The binder, a nanobody, covers a mixed surface on a HIT family protein: a largely hydrophobic patch built from the N-terminal helix and nearby loops, and a charged stretch leading into a helix near the C-terminus.

Target sequence: MATIFSRIIAGEIPCYKVAENDKFFAFLDINPLVKGHTLVVPKQEVDYIFDLSDEDLAAMHVFAKQVARAIEKAFPCKKVGEAVIGLEVPHAHIHLIPIQKESDMLFSNPKLKLSDEEFKSIAQAINSSL

Starting nanobody: QLQLQESGPGLVKPSETLSLTCTVSGGPVLEEGYINGWIRQPPGKGLEWIGHISDSESTSYNPSLENRVTISVDTSKNQFSLKLSSVTAADTAVYYCARVDLYEYYSEHRGQGTLVTVSS

Backbone model:
């Protein structure tokens, strides 16, 4: 029973890939709070982020920093917000969200409805800025 | 209720073109917020996304296959199609057409699948 994120990593389901290394995968959230809202996930299927080893948890955040820097280059924002929640998908993930104000991080905000073309353009912009 | 049905030949010779059609019923083939595409499962292996076509008819293909893949739409028949050129035995698989709702956590509708064998 692979999670939807494991299926995305395996190439079973299409995604808007941003970045990847041997242990981690980054792709756009398809229910974004703002343009550039990105998810960083371990390729290892672990539900709870705090069940990762100390080494993998640290490496995940270093990878997330690299992705966040690319997001900053691709999108004007004051900062990239970072959040870990993890109740909707049982696969550890870090949210990286380019924000102008704290209220941009409210997960109750309406989600953007972007086209396939818009998602592709956003992912390319971030990937090009790595 | 939306339904997808694959059709096409089950046997294709090496070096020829694999051609499949997906008939969509219960809704229009092109609809904002949805993509239509093809996936396959070779014997004993996992599922592989081949490519998709958006409601604006823009295509995206799996890079490992992109030189050989064409996905197109015929709105008059409410169908979308796959052509995979220059096939080999490695292209033997069960082929599924699929439709993905981009607004609902990759909610997927999938056809029943059709086996295509590549053999001399």
């Amino acid at each position: 029973m692979a999670t939807i994120f494991s299926r995305i990593i395996a190439g079973e389901i299409p995604c808007y890939k941003v970045a990847e290394n041997d242990k981690f995968f980054a792709f756009l959230d398809i229910n974004p709070l703002v343009k550039g809202h990105t998810l960083v996930v371990p390729k290892q299927e672990v539900d709870y982020i705090f069940d990762l080893s100390d080494e993998d948890l640290a490496a995940m955040h270093v990878f997330a920093k690299q992705v966040a820097r690319a997001i900053e280059k691709a999108f004007p924002c004051k900062k990239v917000g970072e959040a870990v929640i993890g109740l909707e998908v049982p696969h550890a993930h870090i949210h990286l969200i380019p924000i102008q104000k704290e209220s941009d991080m409210l997960f109750s905000n309406p989600k953007l409805k972007l086209s396939d073309e818009e998602f592709k353009s956003i992912a390319q912009a971030i990937n090009s800025s790595l | 209720q939306l339904q997808l049905q694959e059709s096409g030949p089950g046997l294709v010779k090496p070096s020829e073109t694999l051609s499949l059609t997906c008939t969509v019923s219960g809704g229009p083939v092109l609809e904002e917020g949805y993509i239509n595409g093809w996936i396959r499962q070779p014997p004993g292996k996992g599922l592989e996304w081949i490519g998709h076509i958006s409601d604006s008819e823009s295509t995206s293909y799996n890079p490992s296959l992109e030189n050989r893949v064409t996905i197109s739409v015929d709105t008059s028949k409410n169908q979308f199609s796959l052509k995979l050129s220059s096939v080999t035995a490695a292209d033997t698989a069960v082929y599924y057409c699929a439709r993905v709702d981009l607004y609902e956590y990759y909610s997927e509708h999938r056809g029943q699948g059709t086996l295509v064998t590549v053999s001399s």

Numbering runs sequentially along each chain, without an antibody scheme. Structures and outcomes are computed rather than measured, with each change in binding reflecting how a structure prediction model scores that variant's interface.

At the start, the nanobody's CDR2 meets the charged stretch. H52 hydrogen-bonds to target D116, S54 and S56 to target E117, and S58 and S60 to target K120. In CDR3, Y106 lies against target I4, I8, I13 and I30. Each mutant is made from, and compared with, the working design, meaning the best one so far.

The first mutant, H52R, is computed to be unfavorable. Histidine supplies a hydrogen bond to target D116, and arginine could in principle form a salt bridge there. The mutant has no reliable pose, so its contacts are unknown, but the longer side chain may fit poorly where a compact ring already reaches.

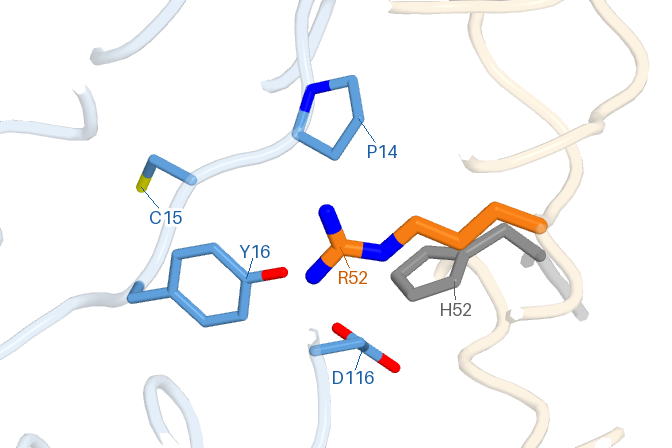
H52R is shown near target P14, C15, Y16 and D116, with the old side chain gray, the new one orange and target residues blue. Dashes in these pictures mark polar contacts in a single prediction; the text counts only contacts that most of the models share.

With Y103R, in CDR3, predicted binding is reduced. The tyrosine rests against target K113, and the mutant cannot be placed with confidence. One plausible reading is that an aromatic ring suits the lysine's hydrocarbon stem better than another positive charge does.

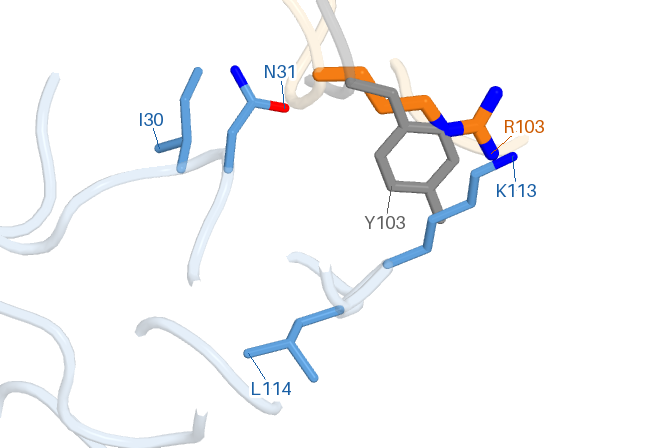
Y103R is drawn with target I30, N31, K113 and L114.

H52Y+Y105S is inferior by the score. It replaces both the histidine bonded to target D116 and the CDR3 ring lying on target N31. No dependable complex emerges, and either swap could be responsible.

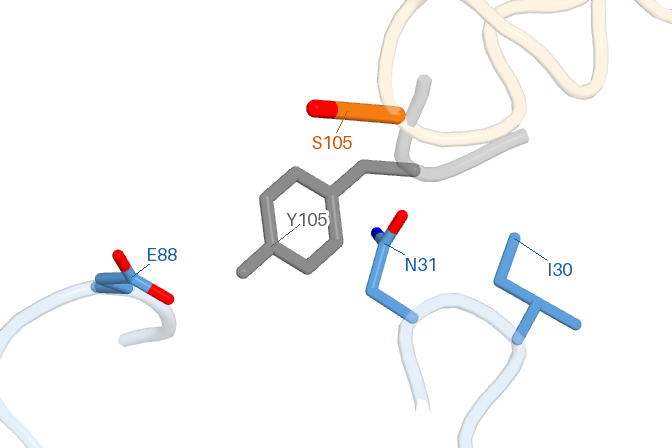
Y105S is overlaid on the earlier design's pose, beside target I30, N31 and E88.

The pair S54T+Y103R is also computed to be unfavorable. Binder S54 touches target D116 while bonding to E117, and threonine keeps the hydroxyl but adds a methyl. The pose is uncertain, and since Y103R scores poorly alone, this mutant says little about threonine.

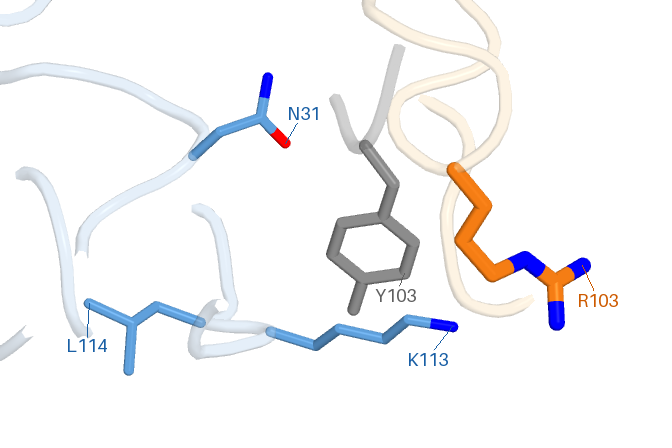
Y103R from the double mutant is laid onto the earlier pose, near target N31, K113 and L114.

For V100L, in CDR3, predicted binding is greatly improved. Valine makes no consistent contact with the target, whereas leucine, one carbon longer, reaches the nonpolar ring of target P14. The rest of the loop adjusts too. Binder Y103 gains a hydrogen bond from its backbone to target N31 and another to the backbone of target L114, and binder Y105 picks up target I4, although binder Y106 leaves target I8. The added reach appears to help seat the whole loop. V100L is carried into the working design.

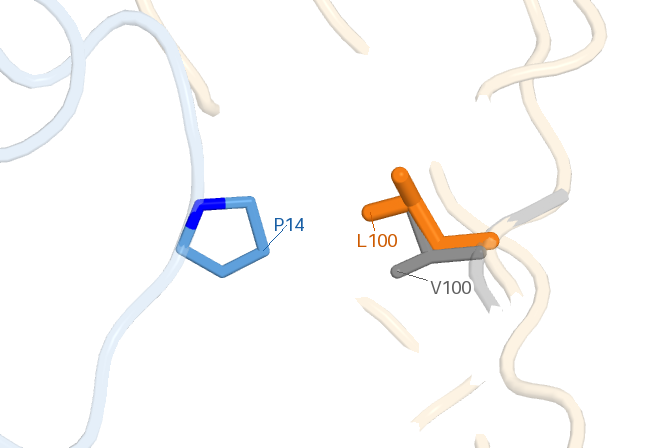
V100L is shown with target P14.

S58L, in CDR2, is far inferior by the score. Serine now lies against target E117, and so does the leucine, so the contacts do not explain the drop.

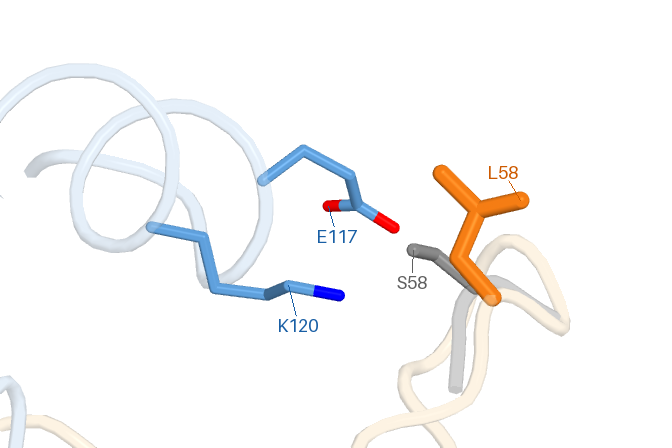
S58L appears beside target E117 and K120.

S54T+Y103R, repeated with L100 in place, is computed to be strongly unfavorable. Binder S54 still serves target D116 and E117, while Y103 now touches target K113 and L114 and makes its new hydrogen bonds. The mutant's placement is unresolved. Losing this well-connected tyrosine is a likely cost, though threonine may contribute.

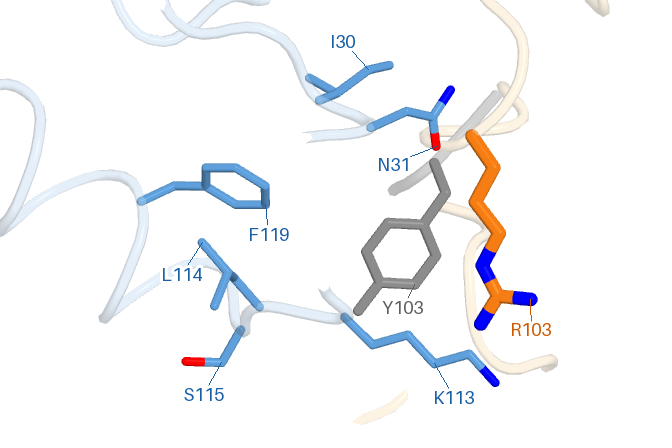
Y103R is shown among target I30, N31, K113, L114, S115 and F119.

S60N leaves predicted binding essentially unchanged. The CDR2 serine only grazes target D116 and K120, and asparagine does the same while also brushing target Y16. Exchanging small polar groups at the rim seems to matter little, and the working design keeps serine.

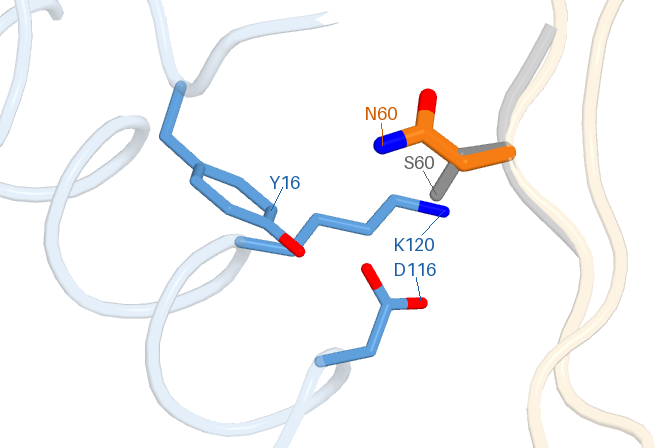
S60N is drawn with target Y16, D116 and K120.

With S60K+L102H, predicted binding is sharply reduced. In CDR3, L102 sits against target S115 and D116, and histidine would put a polar ring there. Lysine at position 60 would bring positive charge near both target D116 and K120. Without a trustworthy pose or either single swap, the effects cannot be separated.

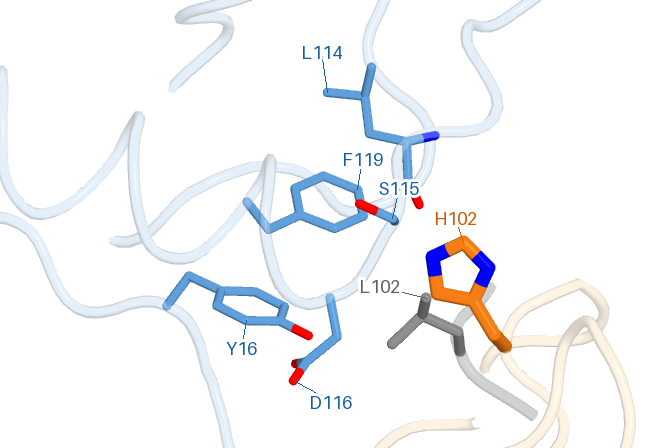
L102H is overlaid on the earlier pose, near target Y16, L114, S115, D116 and F119.

S58G+E104D is far superior by the score. Where serine pressed against target E117, glycine only skims D116 and E117. In CDR3, position 104 makes glancing contact with target I30 as either acid. Glycine may let CDR2 adopt an easier backbone shape, or the shorter acid may suit CDR3, but these contacts offer no clear explanation and neither swap is tested alone. Both join V100L in the working design.

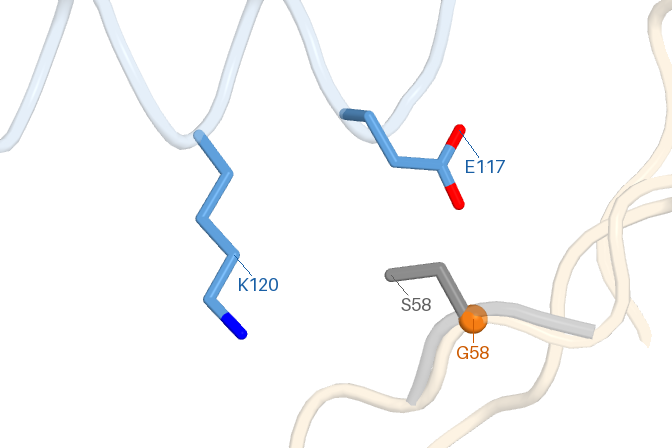
S58G is shown next to target E117 and K120.

L102R is computed to be unfavorable. Arginine keeps leucine's contacts with target S115 and D116, reaches F119 and hydrogen-bonds to the backbone of L114. Meanwhile, I35 in the binder's CDR1 loses touch with target D116. That loss, or the cost of partly burying a charge, may outweigh the additions, since extra contacts need not mean a better fit.

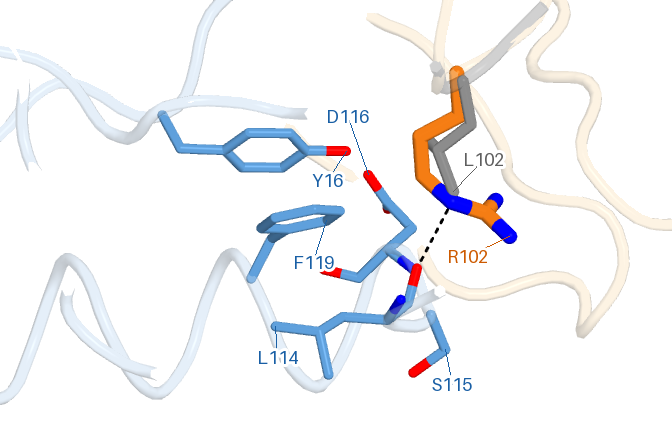
L102R is drawn among target Y16, L114, S115, D116 and F119.

Predicted binding is reduced for L100V+L102I. Back as valine, position 100 no longer reaches target P14, while isoleucine at 102 keeps target S115 and trades D116 for F119. The lost proline contact fits the earlier V100L result, although the isoleucine may share the blame.

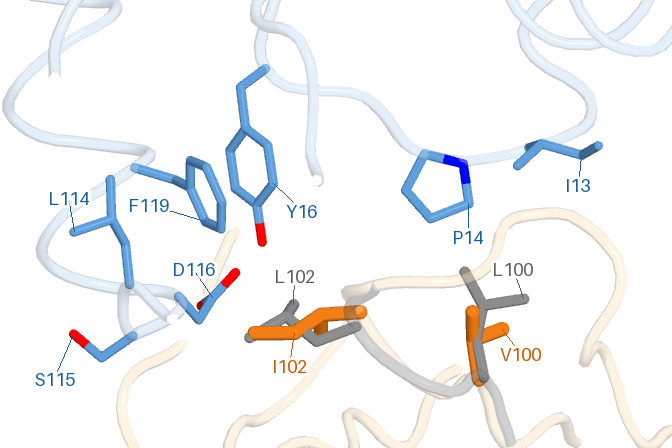
L100V and L102I appear with target residues including P14, S115, D116 and F119.

L100I+L102V comes out far inferior by the score. The leucines cover target P14, S115 and D116, and the mutant has no well-defined pose. Both replacements branch right beside the backbone, which may restrict the loop and put bulk in the wrong place, even though the chemistry stays hydrophobic.

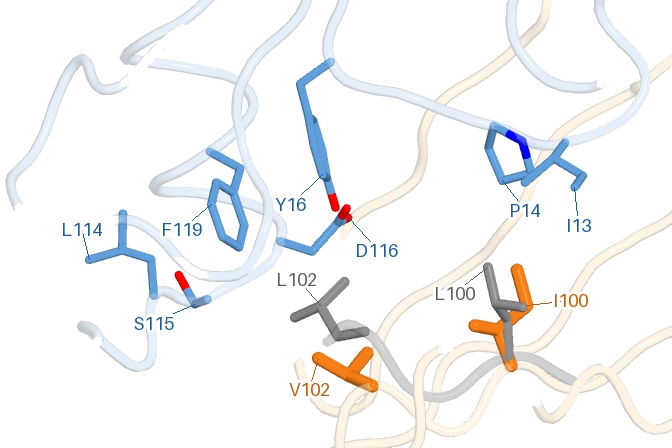
L100I and L102V are laid onto the earlier pose, with target P14, S115, D116 and neighbors.

H52Y+Y106V is computed to be highly unfavorable. It removes the histidine bonded to target D116 and shrinks the CDR3 residue resting on target I4, and the new contacts cannot be read reliably. Every mutant that replaces H52 has scored worse, which casts suspicion on that swap without clearing Y106V.

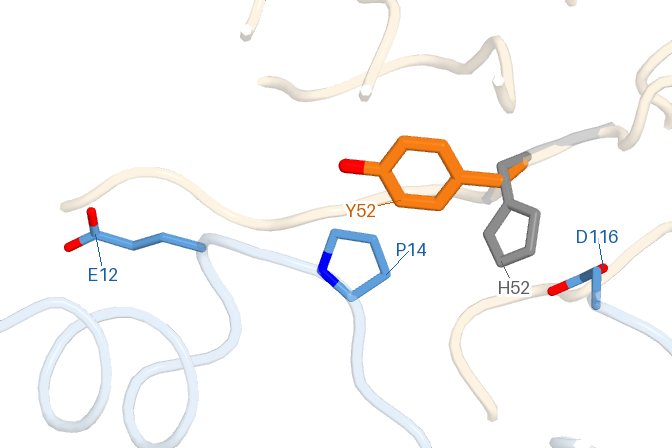
H52Y is overlaid on the earlier pose, beside target E12, P14 and D116.

Y105W+Y106A is about level by the score. Binder Y105 by now covers target I4, I8, I13 and I30, and tryptophan keeps these while adding F5 and F27. Alanine at 106 retains only a trace of the tyrosine's contact with target I4. A larger ring on the hydrophobic patch may offset the loss of its neighbor, or both swaps may be nearly neutral. Neither is kept.

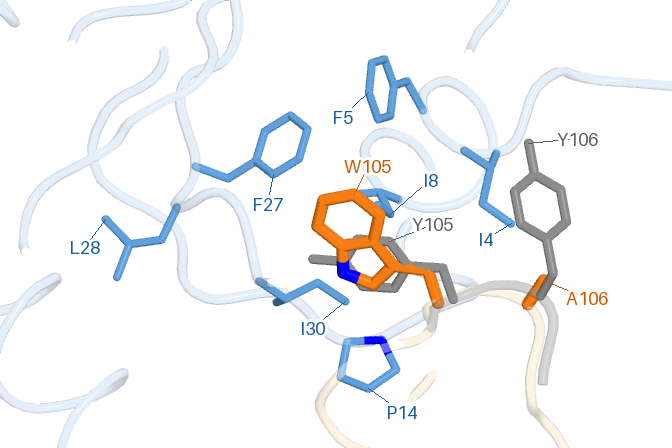
Y105W and Y106A are shown with target residues including I4, F5, I8, F27 and I30.

G58Y is computed to be roughly neutral. Tyrosine lies against target E117 and K120, where glycine made little contact, but binder S54 and S56 lose their hydrogen bonds to E117, and the backbone of binder T59 loses its bond to K120. New packing seems to balance lost polar contacts. Since so large a residue is tolerated here, size alone is a doubtful explanation for S58L. Glycine stays.

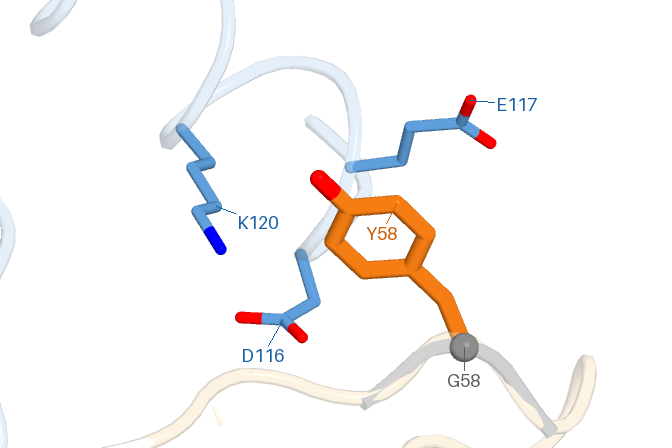
G58Y is drawn with target D116, E117 and K120.

The best design overall is S58G+V100L+E104D, with a confidently modelled interface and predicted binding greatly improved over the start.

Final sequence: QLQLQESGPGLVKPSETLSLTCTVSGGPVLEEGYINGWIRQPPGKGLEWIGHISDSEGTSYNPSLENRVTISVDTSKNQFSLKLSSVTAADTAVYYCARLDLYDYYSEHRGQGTLVTVSS

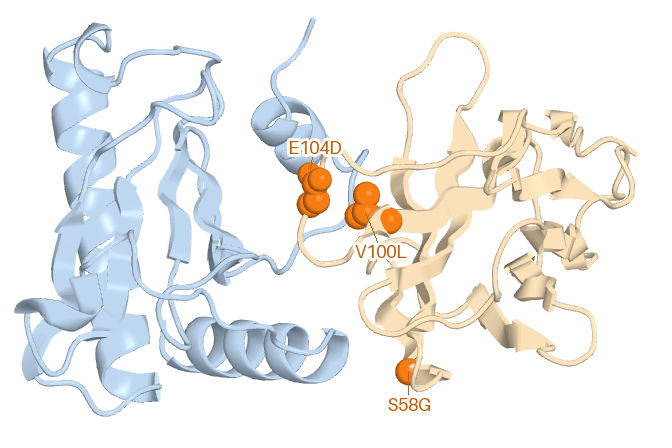
The whole final complex is shown with the target pale blue, the binder pale orange and the side chains that differ from the start as orange spheres.

The predictions favor a binder that lays nonpolar and aromatic CDR3 side chains across this target. Leucine at 100, reaching target P14, is the one gain traced to a single swap. Leucine is also preferred at 102, against target S115 and D116, and tyrosine at 103, where it touches target K113, L114 and F119 and makes hydrogen bonds. An aromatic at 105 covers the target's isoleucine patch, either as tyrosine beside Y106 or as tryptophan beside alanine. Binder I35, L47 and W49 add contacts but are never varied.

On the charged stretch, the predictions favor compact polar CDR2 residues: H52 for target D116, and S54 and S56 for target E117. Alongside D104, position 58 does about equally well as glycine or tyrosine, and position 60 accepts serine or asparagine. They argue against arginine at 52, 102 or 103, leucine at 58, and valine at 100, and against replacing the leucines at 100 and 102 together with side chains that branch beside the backbone.